# Building a nanobody against a winged helix protein: charge around the rim, grease in the middle

The difficulty with this site is that it asks for two kinds of chemistry at once. One part is a helix face lined with lysine, arginine and small polar side chains, which calls for acids and hydrogen-bonding groups. Close by, tyrosines and a phenylalanine form a greasier patch that calls for bulk. A binder has to serve both without burying a charge that has no partner.

The target is a winged helix DNA-binding protein from Clostridium botulinum, possibly a single domain of it. The binder is a nanobody.

Target sequence: MESHIFLKDIAKGLNNISWDILSMLKANEKLSYGNIKDKLNISQNKVSKELARLEGALLIDSKRDEVDARVYVFTLTENGFKILDNK

Starting nanobody: QVQLVESGGGLVQAGDSLRLSCAASGRTDSIEYMAWFRQAPGKEREFVAAIFWSDGSTYYADSVRGRFTISKDNAKNTVNLRMNSLKSEDTAIYYCAANVVFYDDDSGNLIMKKYWGQGTQVTVSS

Predicted starting complex, target first:
């Protein structure tokens, strides 16, 4: 099975919040949790759940910030870029 | 601070099942969700599954969906990962993580912080 066919199936399971997060991460190299929360203007619980969904779909990664290692930031994966290109 | 202790790893055959447990202690009232990650030799650490403390909602990596089940017990301080139909690709060190989101005065915004266990080795032979 080719990777873009697999991405097409993943895309069918994404909601508007999913696409908003992916789009903002494409527009910005990396965003903190708070940055994402501010841009979405939805509950903390919904932000956290959607980030977990996208991480499970291998569309985003979380990693320690280079400046403040207490903090995790979010970035697109290769598949995250690809799924947006095929939207 | 949150302390996490994983257990239940081991050597199994492909097709077997295994159950991992993660016990949380310390300031556990601040945990938003618990998760399992894994790291195979030569690879980046990757998300496996998460369970939310408040309502028990679960999320899975596509590679494990339908085979792995994350759950929490009634004590709310222990999370389990039942792994069925194990494959050689599942060989990894499995890490428990506790995710906390709080307002950080220094940054003036919400931040996400993760606490990690020491990891437990799962080896699946074919």
């Amino acid at each position: 099975m080719e990777s873009h066919i697999f991405l097409k199936d993943i895309a069918k399971g994404l909601n508007n919040i999913s696409w908003d997060i992916l789009s903002m991460l494409k527009a910005n190299e990396k965003l903190s949790y708070g940055n994402i929360k501010d841009k979405l203007n939805i509950s903390q619980n919904k932000v956290s759940k959607e980030l977990a969904r996208l991480e499970g779909a291998l569309l985003i990664d979380s990693k320690r910030d280079e400046v403040d290692a207490r903090v995790y930031v979010f970035t697109l994966t290769e598949n995250g870029f690809k799924i947006l290109d095929n939207k | 601070q949150v302390q996490l202790v994983e257990s239940g790893g081991g050597l199994v055959q492909a097709g077997d099942s295994l159950r991992l447990s993660c016990a949380a202690s310390g300031r556990t009232d601040s945990i938003e969700y618990m998760a399992w990650f894994r790291q195979a030799p030569g690879k980046e650490r990757e998300f496996v599954a998460a369970i939310f403390w408040s309502d028990g909602s679960t999320y899975y990596a596509d590679s494990v969906r339908g085979r792995f089940t994350i759950s929490k017990d009634n004590a709310k301080n222990t999370v389990n990962l039942r792994m069925n139909s194990l494959k050689s690709e599942d060989t990894a060190i499995y890490y428990c993580a506790a995710n906390v989101v709080f307002y950080d005065d220094d940054s003036g915004n919400l931040i996400m912080k993760k606490y990690w266990g020491q990891g437990t080795q799962v080896t699946v032979s074919s």

Nobody has made or assayed any of these nanobodies: the structures are models, and every effect on binding is a prediction.

Binder residues are counted straight along the chain, not by an antibody scheme. In the starting model, CDR1 and CDR2 covered the target's polar helix face, around Gln44, Ser48, Lys49 and Ala52. CDR3 reached across Tyr33 and Lys37 to Tyr72 and Phe74. Each trial below altered the current lead, meaning the best design up to that point.

## Trial 1: S57D, M112W, K113R

Ser57 in CDR2 hydrogen-bonded to the target's Lys49. In CDR3, Met112 lay against Tyr33, Tyr72 and Phe74 and shared a backbone hydrogen bond with Tyr72, while Lys113 only grazed Arg70.

Together the three substitutions were predicted to improve binding, and all were carried forward. Asp57 formed a salt bridge with Lys49, Trp112 added Ser62 to its contacts, and Arg113 settled on Tyr72. Asn109 and Leu110 lost their contacts with Gly34. An acid facing a lysine is a likely contributor, but the trial cannot divide the credit.

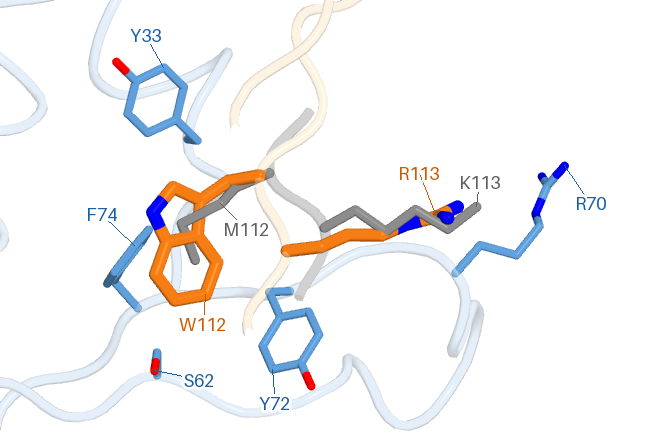
Close-up of M112W and K113R, with the old side chains gray, the new ones orange, and the target's Tyr33, Ser62, Arg70, Tyr72 and Phe74 blue. The close-ups each come from a single predicted structure, whose polar contacts are dashed; the text goes by what most predictions agree on, which may be fewer bonds.

## Trial 2: Y33T, F52N, R113W

Tyr33 of the binder, in CDR1, touched the target's Ala52. Phe52 in CDR2 covered Ser48, Lys49 and Ala52, and Arg113 sat on Tyr72.

This combination was predicted to impair binding severely, so the current lead stayed. The model could not place the variant reliably, which leaves no new contacts to interpret. Replacing Phe52 with small, polar Asn probably cost greasy surface, though the other two substitutions may share the blame.

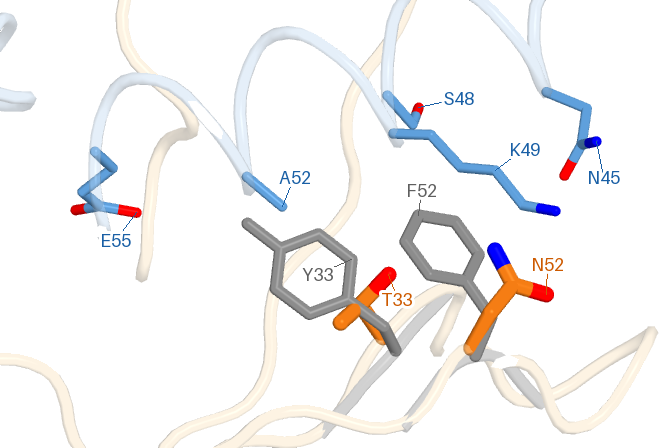
Close-up of F52N and Y33T, laid onto the earlier design's pose, with the target's Asn45, Ser48, Lys49, Ala52 and Glu55.

## Trial 3: E32Y

Glu32, in CDR1, hydrogen-bonded to the target's Gln44 and Ser48. This trial replaced it with a bulkier, uncharged aromatic.

The single substitution was predicted to weaken binding by a wide margin and was dropped. Tyr32 made only marginal contact with Gln44, Asn45 and Ser48, and both hydrogen bonds were gone. The likely reason is that a large ring could not replace a compact acid among these polar side chains.

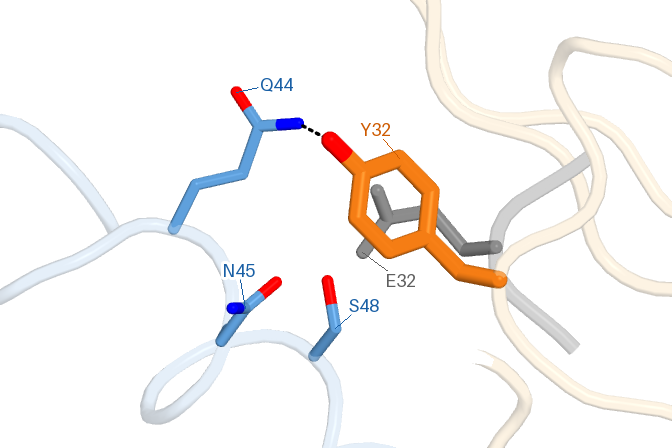
Close-up of E32Y, with the target's Gln44, Asn45 and Ser48.

## Trial 4: E32D

The same Glu32, with its hydrogen bonds to Gln44 and Ser48, was next shortened by one carbon, keeping the negative charge.

E32D was predicted to strengthen binding, and it joined the current lead. Asp32 kept the hydrogen bond to Ser48 but gave up the one to Gln44. Nearby, the binder's Ser54 gained a hydrogen bond to Asn45. Perhaps the shorter acid simply fits better here; the exchange of one hydrogen bond for another does not settle the matter.

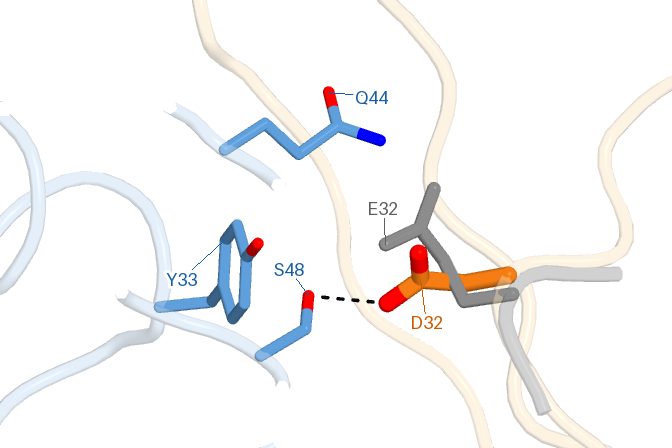
Close-up of E32D, with the target's Tyr33, Gln44 and Ser48.

## Trial 5: Y33I

Next door in CDR1, the binder's Tyr33 still rested on the target's Ala52. Here it became Ile, which is smaller, aliphatic and has no hydroxyl.

Binding was predicted to improve, and Ile33 was carried forward. Its contact moved from Ala52 to Ser48. A plausible reading is that a compact greasy side chain suits this spot better than a large ring, although one contact traded for another is thin evidence.

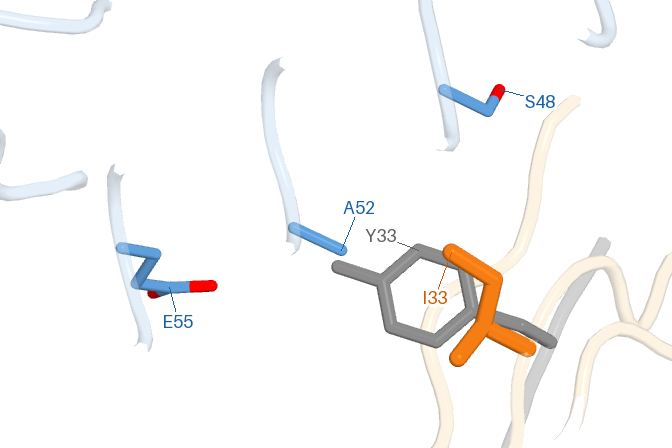
Close-up of Y33I, with the target's Ser48, Ala52 and Glu55.

## Trial 6: F52L, V101I, L110T

By now Phe52 lay on Lys49 and Ala52. In CDR3, Val101 touched Tyr33 and Gln44, and Leu110 covered Tyr33 and Lys37.

The trio was predicted to impair binding severely, and the current lead was kept. Leu52 lost Ala52, Thr110 lost Lys37, and Ile101 touched the same residues as Val had. The losses fall at 52 and 110, where greasy surface was trimmed, but the trial does not say which mattered more.

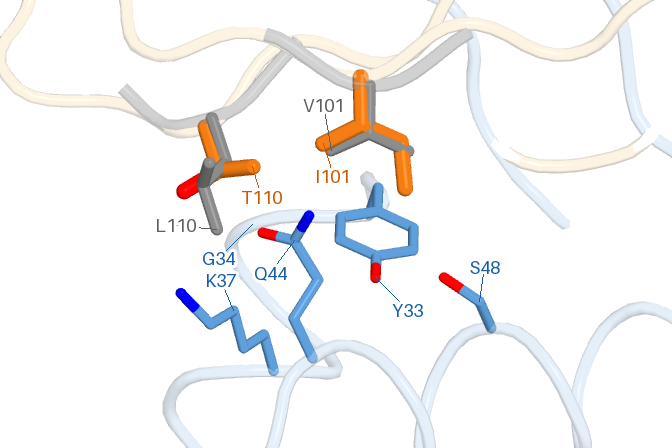
Close-up of L110T and V101I, with the target's Tyr33, Gly34, Lys37, Gln44 and Ser48.

## Trial 7: D32E, I111V, W112M

Two of these substitutions restored starting residues. Asp32 hydrogen-bonded to Ser48, and Trp112 covered Tyr33, Ser62, Tyr72 and Phe74. Ile111 had no steady contact with the target.

The set was predicted to weaken binding, and none of it was kept. Glu32 regained Gln44, Val111 touched Val71, and Met112 recovered its backbone hydrogen bond with Tyr72. Asn109 and Leu110 also regained Gly34, but Met112 lost Ser62 and Arg113 lost Tyr72. A list this rich does not explain the decline; losing the broad Trp ring may have contributed.

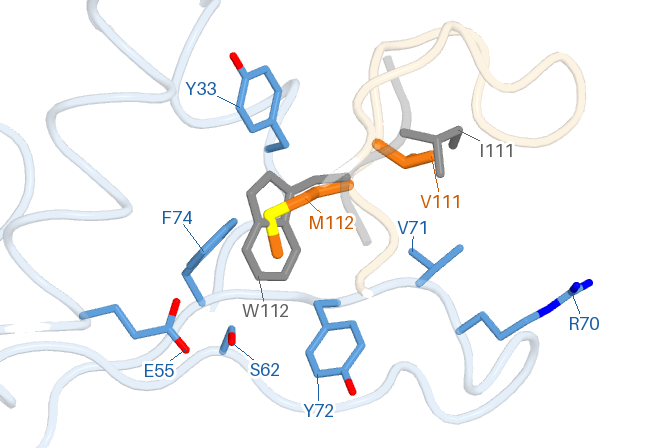
Close-up of W112M and I111V, with the target's Tyr33, Glu55, Ser62, Arg70, Val71, Tyr72 and Phe74.

## Trial 8: D32Y, V101I, R113F

Asp32 held its hydrogen bond to Ser48, Val101 touched Tyr33 and Gln44, and Arg113 lay on Tyr72. Two charged side chains became aromatic, and Val grew by one carbon.

Binding was predicted to be far weaker, so the current lead was unchanged. No trustworthy pose emerged, and the new contacts are unknown. Loss of the acid at 32 is a reasonable suspect, since Tyr also fared badly there on its own in trial 3.

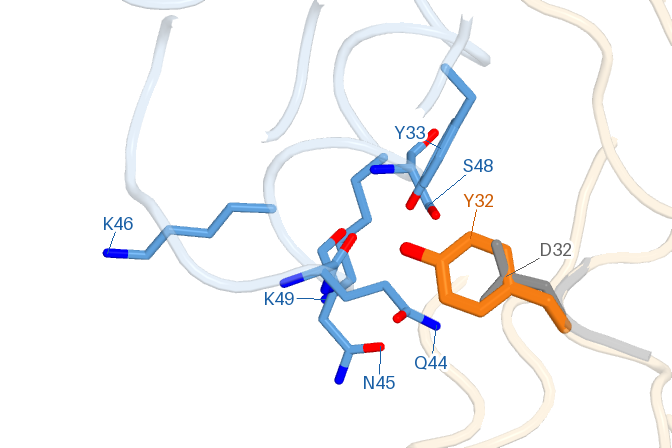
Close-up of D32Y, laid onto the earlier design's pose, with the target's Tyr33, Gln44, Asn45, Lys46, Ser48 and Lys49.

## Trial 9: I33F

Ile33 rested on the target's Ser48. Phe put an aromatic ring back at this position, this time without tyrosine's hydroxyl.

I33F was predicted to impair binding severely, and Ile33 stayed. Phe33 returned to Ala52, where the original Tyr had been, while Phe52 picked up Ser48 and Arg113 touched Arg70. Those added contacts do not explain so large a drop. Together with trial 5, the result suggests that the size of the ring is the problem.

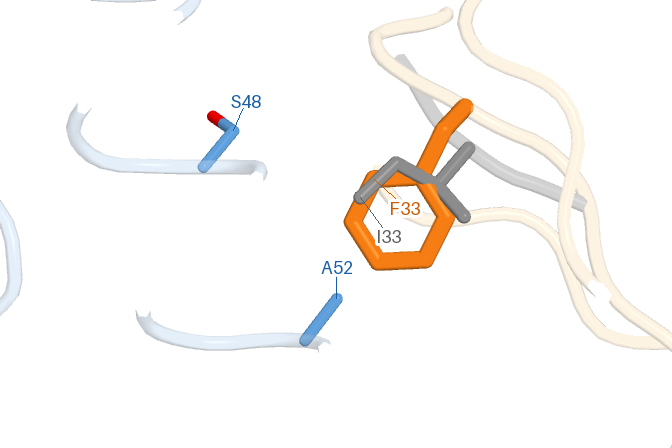
Close-up of I33F, with the target's Ser48 and Ala52.

## Trial 10: S54G, D55E, R113G

In CDR2, Ser54 hydrogen-bonded to Asn45 and Asp55 formed a salt bridge with Lys49. Arg113 covered Tyr72. The two glycines removed side chains entirely, while D55E lengthened an acid.

The combination was predicted to weaken binding drastically and was discarded. The model was too uncertain to show what replaced the old contacts. Glycine has no side chain to offer at 54 or 113, which probably hurt, but the three effects cannot be separated.

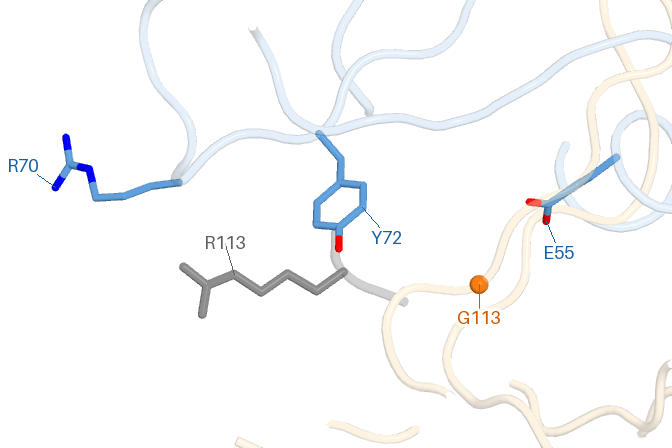
Close-up of R113G, laid onto the earlier design's pose, with the target's Glu55, Arg70 and Tyr72.

## Trial 11: F52V

Phe52 covered Lys49 and Ala52. This trial tested a smaller, non-aromatic side chain there, with nothing else altered.

F52V was predicted to weaken binding, so Phe52 remained. Val52 still touched Lys49 but no longer reached Ala52. The likely cause is the loss of greasy bulk and of the aromatic ring.

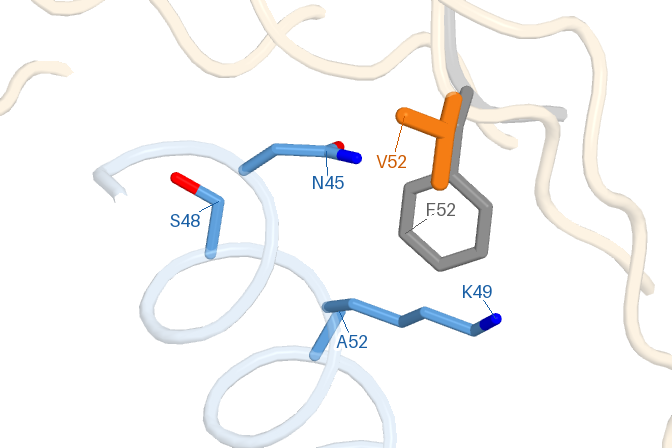
Close-up of F52V, with the target's Asn45, Ser48, Lys49 and Ala52.

## Trial 12: D55E, L110N, R113N

Asp55 paired with Lys49, Leu110 covered Tyr33 and Lys37, and Arg113 sat on Tyr72.

Binding was predicted to be severely impaired, and the current lead stood. Glu55 kept the salt bridge to Lys49. Asn110 lost Lys37, Asn113 had only slight contact with Tyr72, and the whole pose shifted. Swapping greasy Leu for polar Asn is a plausible factor, but the shift blurs any assignment.

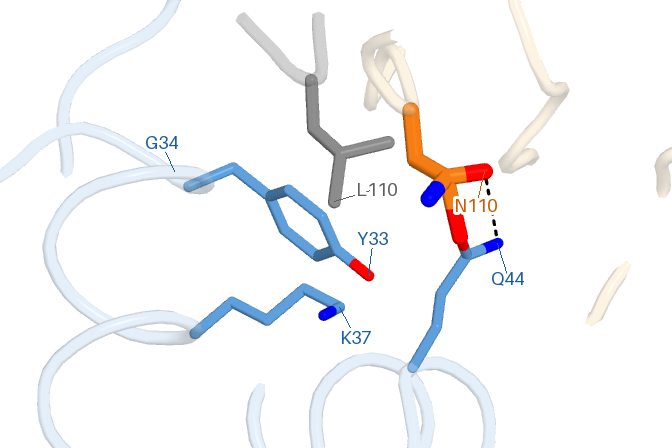
Close-up of L110N, with the target's Tyr33, Gly34, Lys37 and Gln44.

## Trial 13: D57M

Asp57, brought in by trial 1, both touched Lys49 and formed a salt bridge with it. Met offers length and grease but no charge.

This substitution was predicted to impair binding, and Asp57 was retained. Met57 still lay against Lys49, but the salt bridge was gone. With only one residue altered, the inference is fairly direct: the negative charge opposite Lys49 matters more than simple contact.

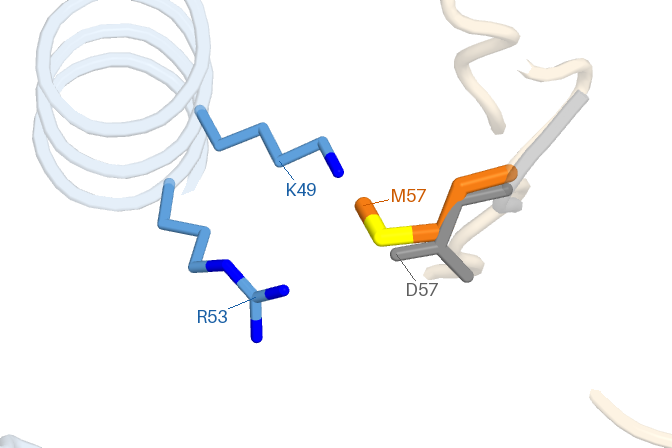
Close-up of D57M, with the target's Lys49 and Arg53.

## Trial 14: L110F

Leu110 rested on Tyr33 and Lys37. Phe is larger and aromatic, but still greasy.

Binding was predicted to stay about the same, so the current lead kept Leu. Phe110 touched the same two residues, which fits the flat result: one greasy side chain appears able to stand in for the other.

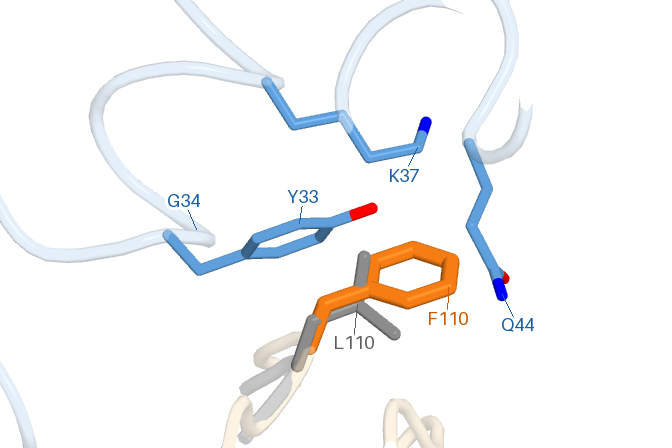
Close-up of L110F, with the target's Tyr33, Gly34, Lys37 and Gln44.

## Trial 15: F52Y

Phe52, on Lys49 and Ala52, was given a hydroxyl while keeping its ring.

The predicted effect on binding was essentially nil, and Phe52 stayed. Tyr52 touched Lys49 but not Ala52. Val52 had shown the same contacts and was predicted to be worse, so losing Ala52 cannot be the whole story there. Keeping an aromatic ring seems to be what counts.

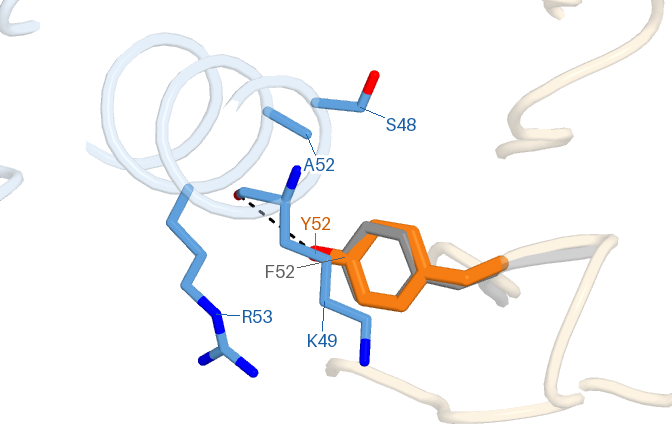
Close-up of F52Y, with the target's Ser48, Lys49, Ala52 and Arg53.

## Trial 16: D32E, W112M, R113E

Asp32 hydrogen-bonded to Ser48, Trp112 covered Tyr33, Ser62, Tyr72 and Phe74, and Arg113 lay on Tyr72. The last substitution reversed a charge.

The trio was predicted to weaken binding greatly and went no further. Glu32 regained Gln44, Met112 regained its backbone hydrogen bond but lost Ser62, and Glu113 moved to Arg70. Asp104 also formed a salt bridge with Arg70. These gains do not account for the poor result, and its cause remains open.

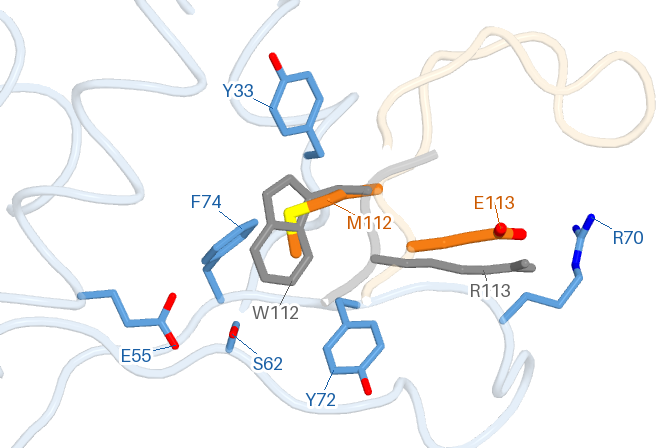
Close-up of W112M and R113E, with the target's Tyr33, Glu55, Ser62, Arg70, Tyr72 and Phe74.

## Trial 17: F52N, D57E, L110R

Phe52 covered Lys49 and Ala52, Asp57 held its salt bridge with Lys49, and Leu110 lay on Tyr33 and Lys37.

Binding was predicted to be drastically impaired, and the current lead was left as it was. The pose was too unreliable to read. Arg110 would bring a positive charge to a spot beside Lys37, a likely source of repulsion, while Asn52 gives up the aromatic ring. Their shares cannot be told apart.

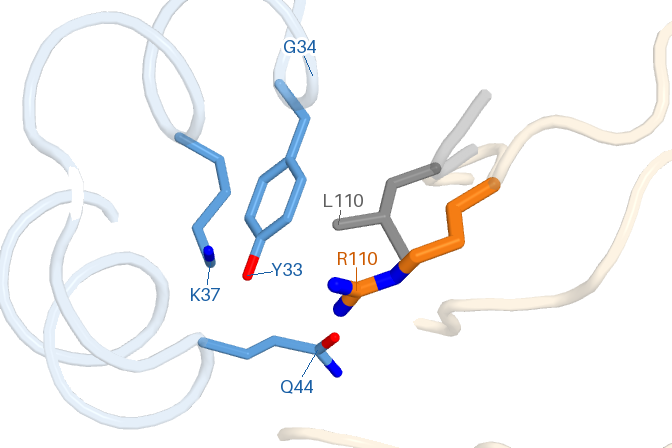
Close-up of L110R, laid onto the earlier design's pose, with the target's Tyr33, Gly34, Lys37 and Gln44.

## The resulting design

The best design overall was the lead left by trial 5, carrying E32D, Y33I, S57D, M112W and K113R. It was predicted to bind far more strongly than the starting nanobody.

Final nanobody: QVQLVESGGGLVQAGDSLRLSCAASGRTDSIDIMAWFRQAPGKEREFVAAIFWSDGDTYYADSVRGRFTISKDNAKNTVNLRMNSLKSEDTAIYYCAANVVFYDDDSGNLIWRKYWGQGTQVTVSS

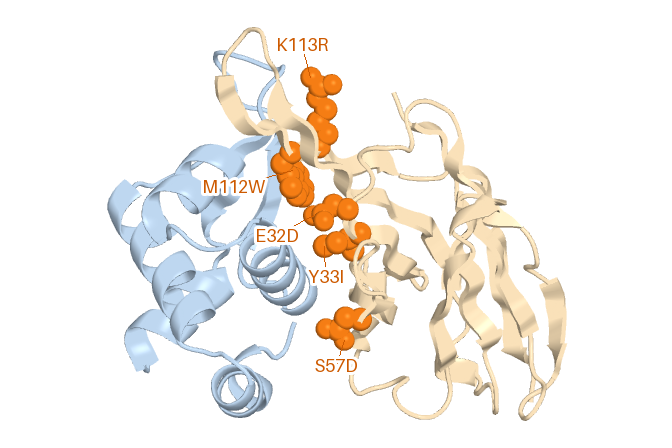
The whole final complex, with the target pale blue, the binder pale orange, and the side chains that differ from the start shown as orange spheres.

## What this target wants from a binder

The predictions favor acids opposite Lys49. Asp57 has the clearest support, because removing its charge alone was predicted to hurt. Asp55 pairs with the same lysine, but it was only ever varied alongside other residues.

At position 32, near Ser48, they favor a short acid: Asp over Glu, and either over Tyr. At 33, compact Ile is preferred to Tyr or Phe. Position 52 wants an aromatic ring over Lys49, with Phe and Tyr about equal and Val worse. Position 110 wants grease against Tyr33 and Lys37, and Leu and Phe serve equally. Polar or positively charged replacements there appeared only in combinations that did badly, so the case against them is suggestive.

Trp112, spread over Tyr33, Ser62, Tyr72 and Phe74, and Arg113, on Tyr72, belong to the best design, but neither was tested alone. Keeping them is the cautious choice.

What to avoid, on these predictions, is a bulky ring in CDR1 at 32 or 33, a lost charge at 57, or a trimmed side chain at 52. A longer list of contacts is also no guarantee: several variants gained contacts and were still predicted to bind less well.